Client: One residue stands out at this site on bacterial aminodeoxychorismate/anthranilate synthase component II: an aspartate facing two arginines of my minibinder.

Target: MTTRLLLIDNYDSFTYNLVQAFLVLGAEVTVRRNDEIGVNEALGMDLTHLCISPGPGRPEDAGVSLEMIAAFAGRRPLLGVCLGHQCLVQHFGGRIVAAQRLMHGKTSQVLHDGSALYGGLGQPFQAGRYHSLAAEPDSLPAELIRSAWTERGEIMGVRHRELPLVGVQFHPESVLTPDGDRLLANFLAMRGD

Starting binder: QDGFEPIKDLAEIKRARRIAREIVAKNPQAFKEADGPRLVVRDGVPYLVWRDADGEEQEIPLQ

Structure prediction before any mutation:
């Protein structure tokens, strides 16, 4: 089954590393900047997966990213990475606030709920972090489950209760996340219905 | 923006990613306070790029 992934690039220096990871895993990847594609064009593509990249700023600054989540929720598996994760949380009504700690190229030990995205990863596993904003823990909407966290209670990932929508605050594509390719492979194995 | 150059050889990309992860894993003290370690391609050559604790950008080739 050929994986045909649309990646929305939020003008981030890590987007290329994420594209490279997906290519090495065997996906066909189409990259579009967050201001170079609209929802109607994307809905006309023959996609299997959608990914919203890291990027600067807040979800409101991420071009078409929130609209893509709204359009593709319930249609295709979707992964949000860092800013993309924050877009996913905000789409469902969670709040994005200043992170408990400023993280620019530091690692955390990440605990997880053993759900499909985390199949075969250690408990905890090491993940690279590059963010100043995060989901506020007490604001997670009923539709989202905290799927990953640190011992400090920082949310590191969410998943939708029923739909194949996942987000991670850390960077699975980073050299600081040794087992990140397994997580990305687990995402590519998800199927929409 | 440096690093958006496509690498056309997937075997080269795979090798560079493995080498970069090995370098970071084998040198935890050098990257403990590092900022932004990432893979960048310049003129067809992959590099590991990061900002060190003194704020200076560093790079090493991954060939």
């Amino acid at each position: 089954m050929t994986t045909r992934l649309l990646l929305i690039d939020n003008y981030d220096s890590f987007t290329y590393n994420l594209v490279q990871a997906f290519l090495v895993l065997g996906a066909e990847v189409t990259v579009r900047r967050n201001d170079e594609i609209g929802v109607n064009e994307a809905l006309g593509m023959d996609l299997t997966h959608l990914c919203i990249s890291p990027g600067p700023g807040r979800p409101e600054d991420a071009g078409v990213s929130l609209e893509m989540i709204a359009a593709f929720a319930g249609r295709r598996p979707l992964l949000g990475v860092c800013l993309g994760h924050q877009c996913l949380v905000q789409h469902f009504g969670g709040r994005i606030v200043a992170a408990q700690r400023l993280m620019h190229g530091k690692t955390s030990q990440v605990l997880h709920d053993g759900s499909a995205l985390y199949g075969g990863l250690g408990q905890p596993f090491q993940a690279g972090r590059y963010h100043s904003l995060a989901a506020e823990p007490d604001s997670l909407p009923a539709e989202l489950i905290r799927s990953a966290w640190t011992e400090r209670g920082e949310i590191m990932g969410v998943r939708h209760r029923e739909l194949p929508l996942v987000g991670v605050q850390f960077h699975p594509e980073s050299v600081l996340t040794p087992d990140g390719d397994r997580l990305l492979a687990n995402f590519l194995a998800m199927r929409g219905d | 923006q440096d690093g958006f150059e496509p690498i056309k050889d997937l075997a080269e990309i795979k090798r560079a990613r493995r080498i970069a992860r090995e370098i970071v894993a084998k040198n935890p003290q050098a990257f403990k306070e590092a900022d932004g370690p990432r893979l960048v391609v310049r003129d067809g050559v992959p590099y590991l790029v990061w900002r060190d604790a003194d704020g200076e950008e560093q790079e090493i080739p991954l060939q």

Consultant: That is target D181. Every structure and verdict here comes from a computer model, with no laboratory measurement behind it.

Client: What does R17Q+F31Y do?

Consultant: It is a far poorer predicted binder, with no reliable pose. In the parent sequence, R17 in the first helix forms a salt bridge with target D181, packs against A21 and hydrogen-bonds to the N17 backbone. Loop residue F31 only grazes the target. Losing the charge is a plausible cause, though the mutations are not separated.

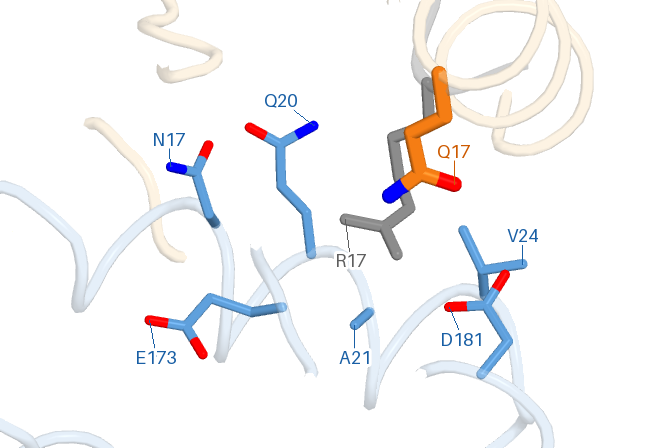
R17Q near target N17, A21 and D181, with the old side chain gray, the new one orange and target residues blue. Each close-up shows one of several predicted models, with close polar atoms joined by dashes; only those that persist from model to model count as bonds in the text.

Client: And R38F?

Consultant: A poorer predicted binder. This second-strand position keeps target F14 and adds Y130, but binder L48 loses target V175. The extra aromatic contact apparently does not compensate.

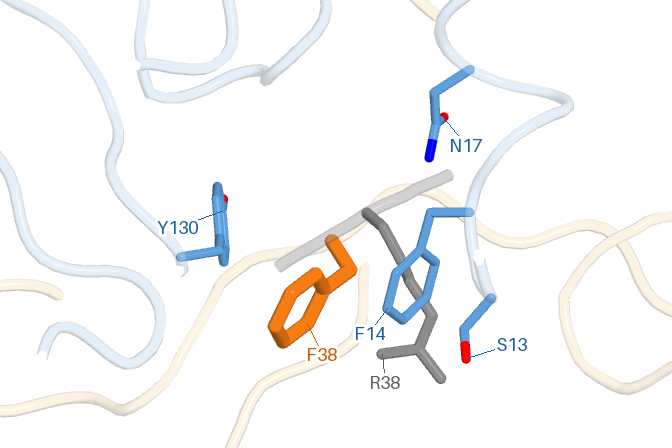
R38F beside target F14 and Y130.

Client: A20V+A34I?

Consultant: The variant is a much poorer predicted binder and finds no convincing placement. Helix residue A20 skims target V175, and loop residue A34 skims H104 and G105. Either larger side chain might crowd the interface.

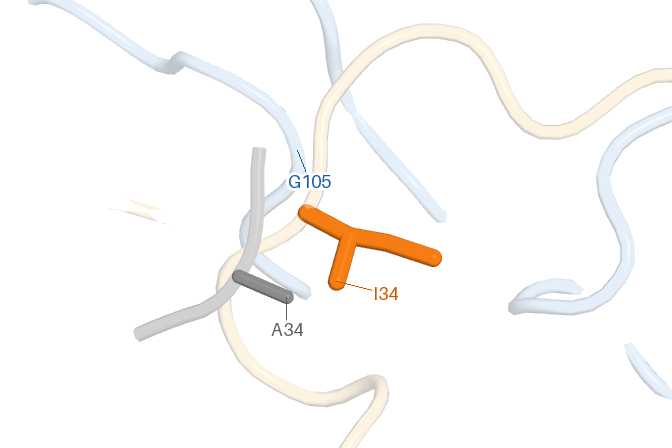
A34I beside target G105.

Client: How about A34F+V41Y?

Consultant: That gives a poorer predicted binder. Loop residue F34 only brushes target H104. Y41, on the second strand, packs against target Q20, while binder L48 loses target V175. The added bulk seems to buy little.

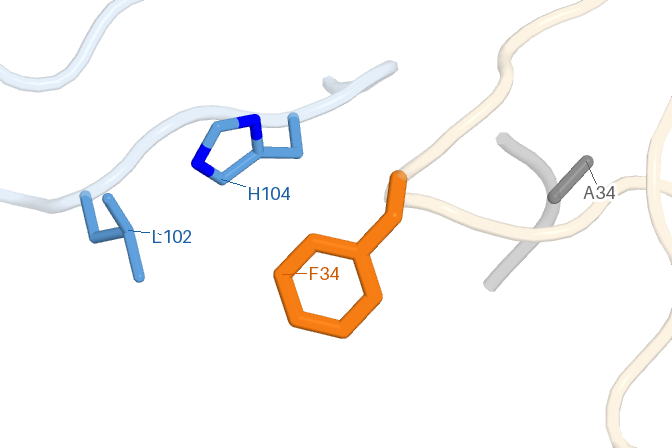
A34F near target L102 and H104, with the old binder overlaid on the new pose.

Client: L10N+A34G?

Consultant: A far poorer predicted binder, without a dependable pose. Helix residue L10 rests on target L23, a greasy partner ill suited to asparagine. Glycine may also loosen the loop.

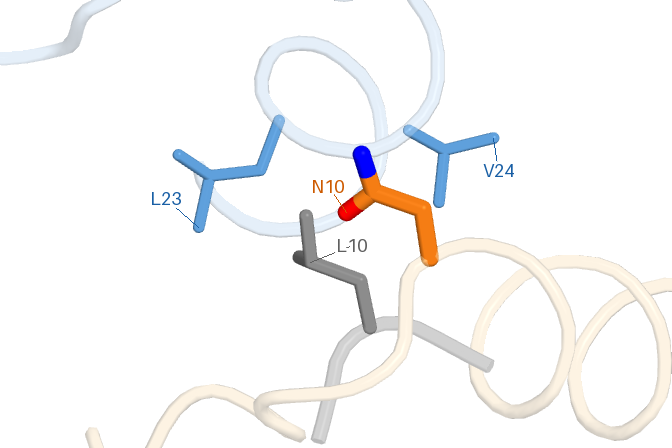
L10N beside target L23 and V24.

Client: D35S alone?

Consultant: It is a comparable predicted binder, and the parent sequence stays. The loop aspartate packs on target H104, whereas serine just grazes H104 and G105, so that packing seems dispensable here.

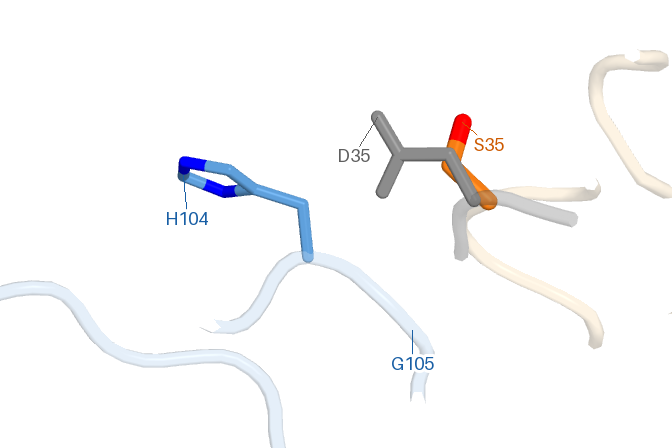
D35S near target H104 and G105.

Client: G36T?

Consultant: This is a better predicted binder and becomes the parent sequence. The loop glycine makes only glancing contacts, while threonine packs against target F14. Its methyl group probably suits the ring, and its branching may steady the loop. Binder R21 gives up packing on target V175.

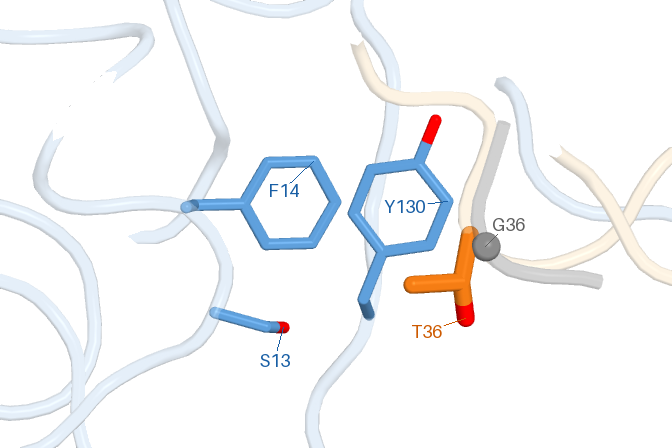
G36T among target S13, F14 and Y130.

Client: F4Y+D35N?

Consultant: The pair makes a poorer predicted binder. Y4, in the opening loop, packs on target Y16 and V31, and position 35 moves from target K106 to H104. Binder L10 loses target V24, but other contacts form, so the explanation is unclear.

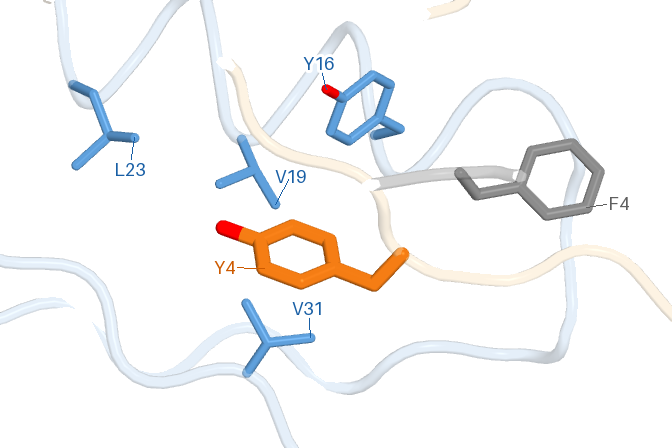
F4Y near target Y16 and V31, with the old binder superimposed on the new pose.

Client: V24F+A34S?

Consultant: A better predicted binder, and both mutations carry forward. In the helix, F24 reaches target L176 as well as V175, plausibly covering more of that hydrophobic patch. Loop residue S34 stays peripheral. The pose also shifts: binder F31 gains target V175 and binder I7 a backbone hydrogen bond to target Q20, while binder P37 and L39 shed contacts. Neither mutation can take sole credit.

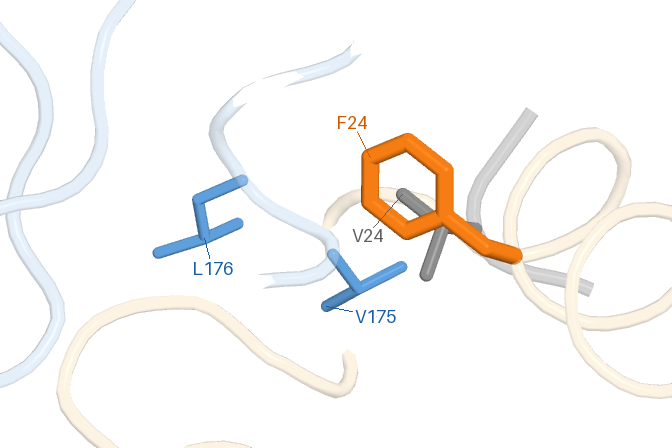
V24F beside target V175 and L176.

Client: I13A+F31I?

Consultant: That variant is a far poorer predicted binder, with no trustworthy pose. Helix residue I13 packs on target Q20 and V24, and loop residue F31 on V175. Shrinking both likely removes support from two parts of the interface.

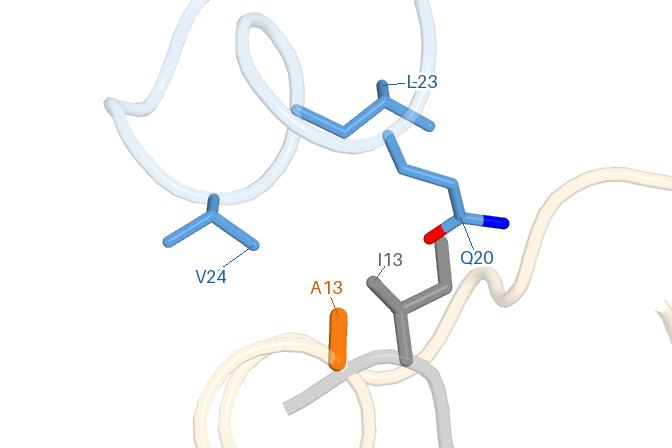
I13A near target Q20, L23 and V24.

Client: What about T36N+P37L in the loop?

Consultant: It is a poorer predicted binder. N36 trades packing on target F14 and Y130 for a hydrogen bond to S13. L37 keeps its backbone bond to target N17 but loses V175, as do binder F24 and F31. One polar bond seems a poor exchange for that nonpolar cover.

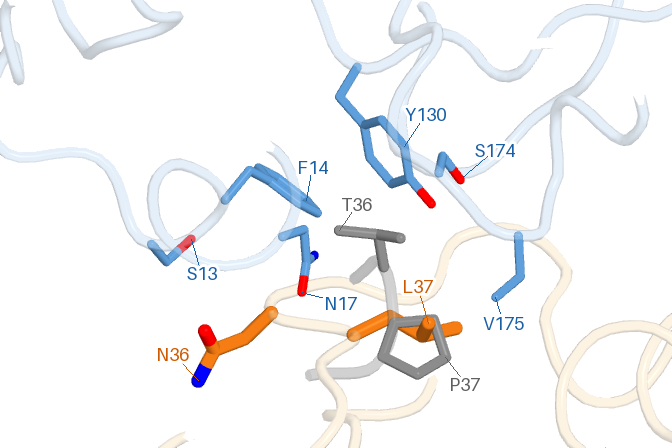
T36N+P37L near target S13, F14, N17, Y130 and V175.

Client: R21Y+K32R?

Consultant: Together they give a poorer predicted binder. Helix residue R21 pairs with target D181, whereas tyrosine packs on V175 instead. Loop position 32 hardly meets the target either way, so the lost salt bridge is the likelier cause.

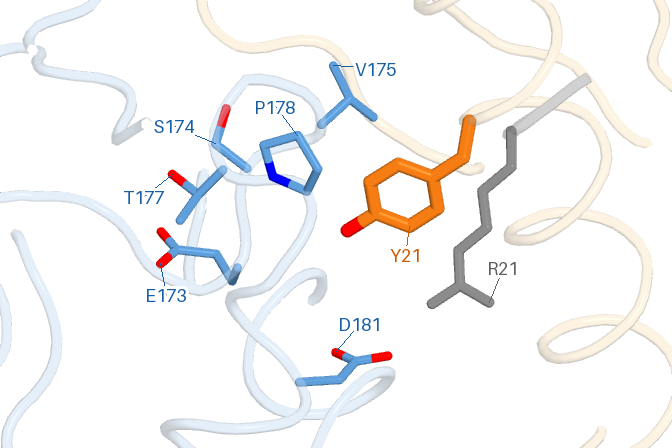
R21Y near target V175 and D181.

Client: A20V+I60L?

Consultant: A better predicted binder, which becomes the parent sequence. Helix position 20 goes from no stable contact to packing on target V175, and binder T36 gains a hydrogen bond to that residue's backbone. Position 60, on the fourth strand, has no steady target contact either way, though it could affect the fold. Valine evidently fits here, so the earlier A20V+A34I result may reflect I34 or the older pose.

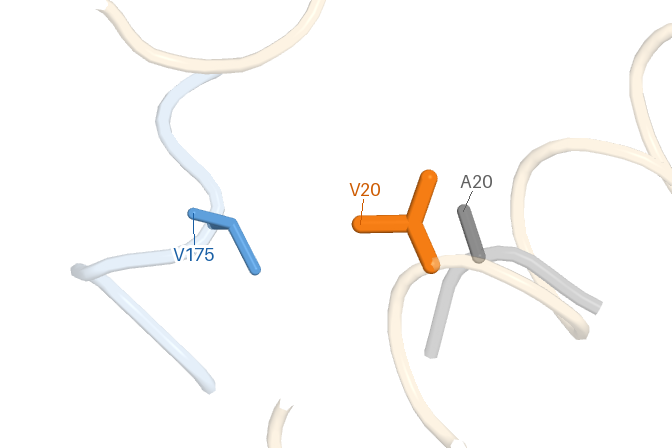
A20V beside target V175.

Client: R17K+L39F?

Consultant: This yields a much poorer predicted binder with no settled pose. Lysine keeps the charge but may not reproduce arginine's fit against target A21 and D181. Alternatively, phenylalanine may crowd the second strand, where L39 packs on and hydrogen-bonds to target Q20.

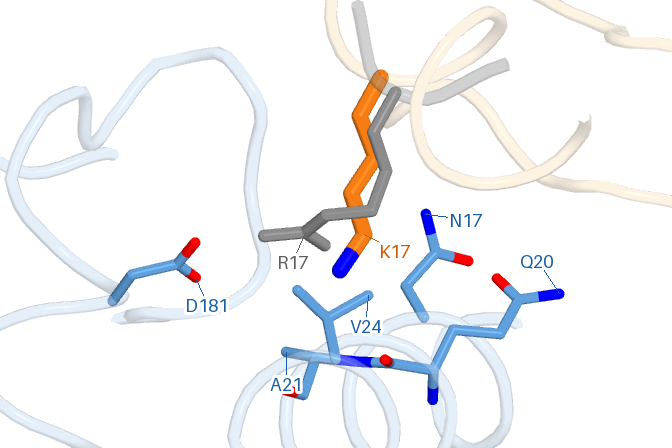
R17K near target A21 and D181, with the variant placed on the earlier design's pose.

Client: R17P+D35S?

Consultant: A far poorer predicted binder, lacking a credible pose. Proline cannot pair with target D181 and tends to break helices. D35S is tolerated in the starting design, but loop residue D35 now packs on target F14 and hydrogen-bonds to H104, so it may contribute too.

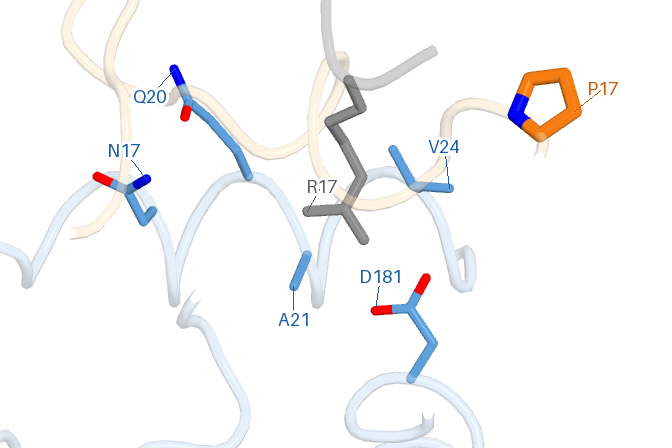
R17P near target A21 and D181, with the variant overlaid on the earlier design's pose.

Client: I13L+L39A?

Consultant: It is a far poorer predicted binder. Helix residue L13 keeps target Q20 and adds L23 and V24, while binder L10 loses target L23. On the strand, A39 retains the backbone bond to target Q20 but not the packing. Those losses may matter, though they hardly explain so large a drop.

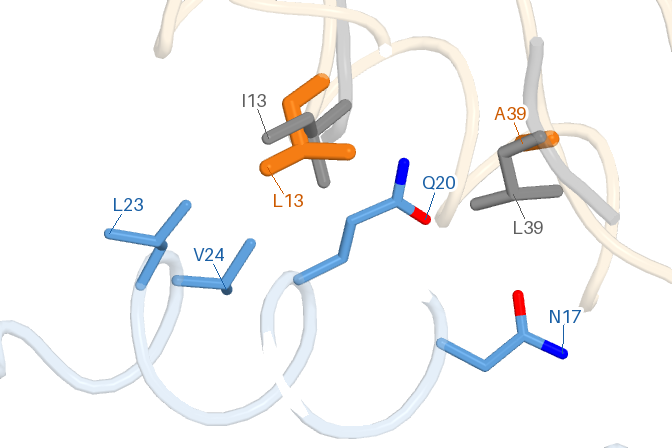
I13L+L39A near target Q20, L23 and V24.

Client: Which design comes out on top?

Consultant: The one carrying A20V+V24F+A34S+G36T+I60L. It is a far better predicted binder than the start, with a confidently modelled interface.

Final binder: QDGFEPIKDLAEIKRARRIVREIFAKNPQAFKESDTPRLVVRDGVPYLVWRDADGEEQELPLQ

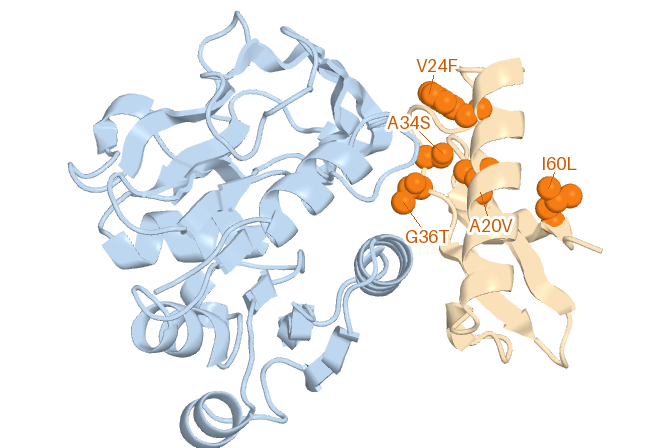
The final complex, with the target pale blue, the binder pale orange and side chains that differ from the start as orange spheres.

Client: So what does this target want?

Consultant: The predictions favor arginines at binder positions 17 and 21, facing target D181, and nonpolar cover over target V175 and L176 from binder V20, F24, F31 and P37. They favor a compact threonine at 36 against target F14, with binder D35 reaching target H104. Along the target helix bearing Q20, L23 and V24, they favor keeping binder L10, I13 and L39 as aliphatic side chains of their present shape.

They argue against replacing either arginine, shrinking the hydrophobic contacts, or putting an aromatic ring at 38 or bulk at 34. Apart from the results for T36 and position 38, these preferences rest largely on paired mutations and on the modelled contacts, so individual roles remain inferences.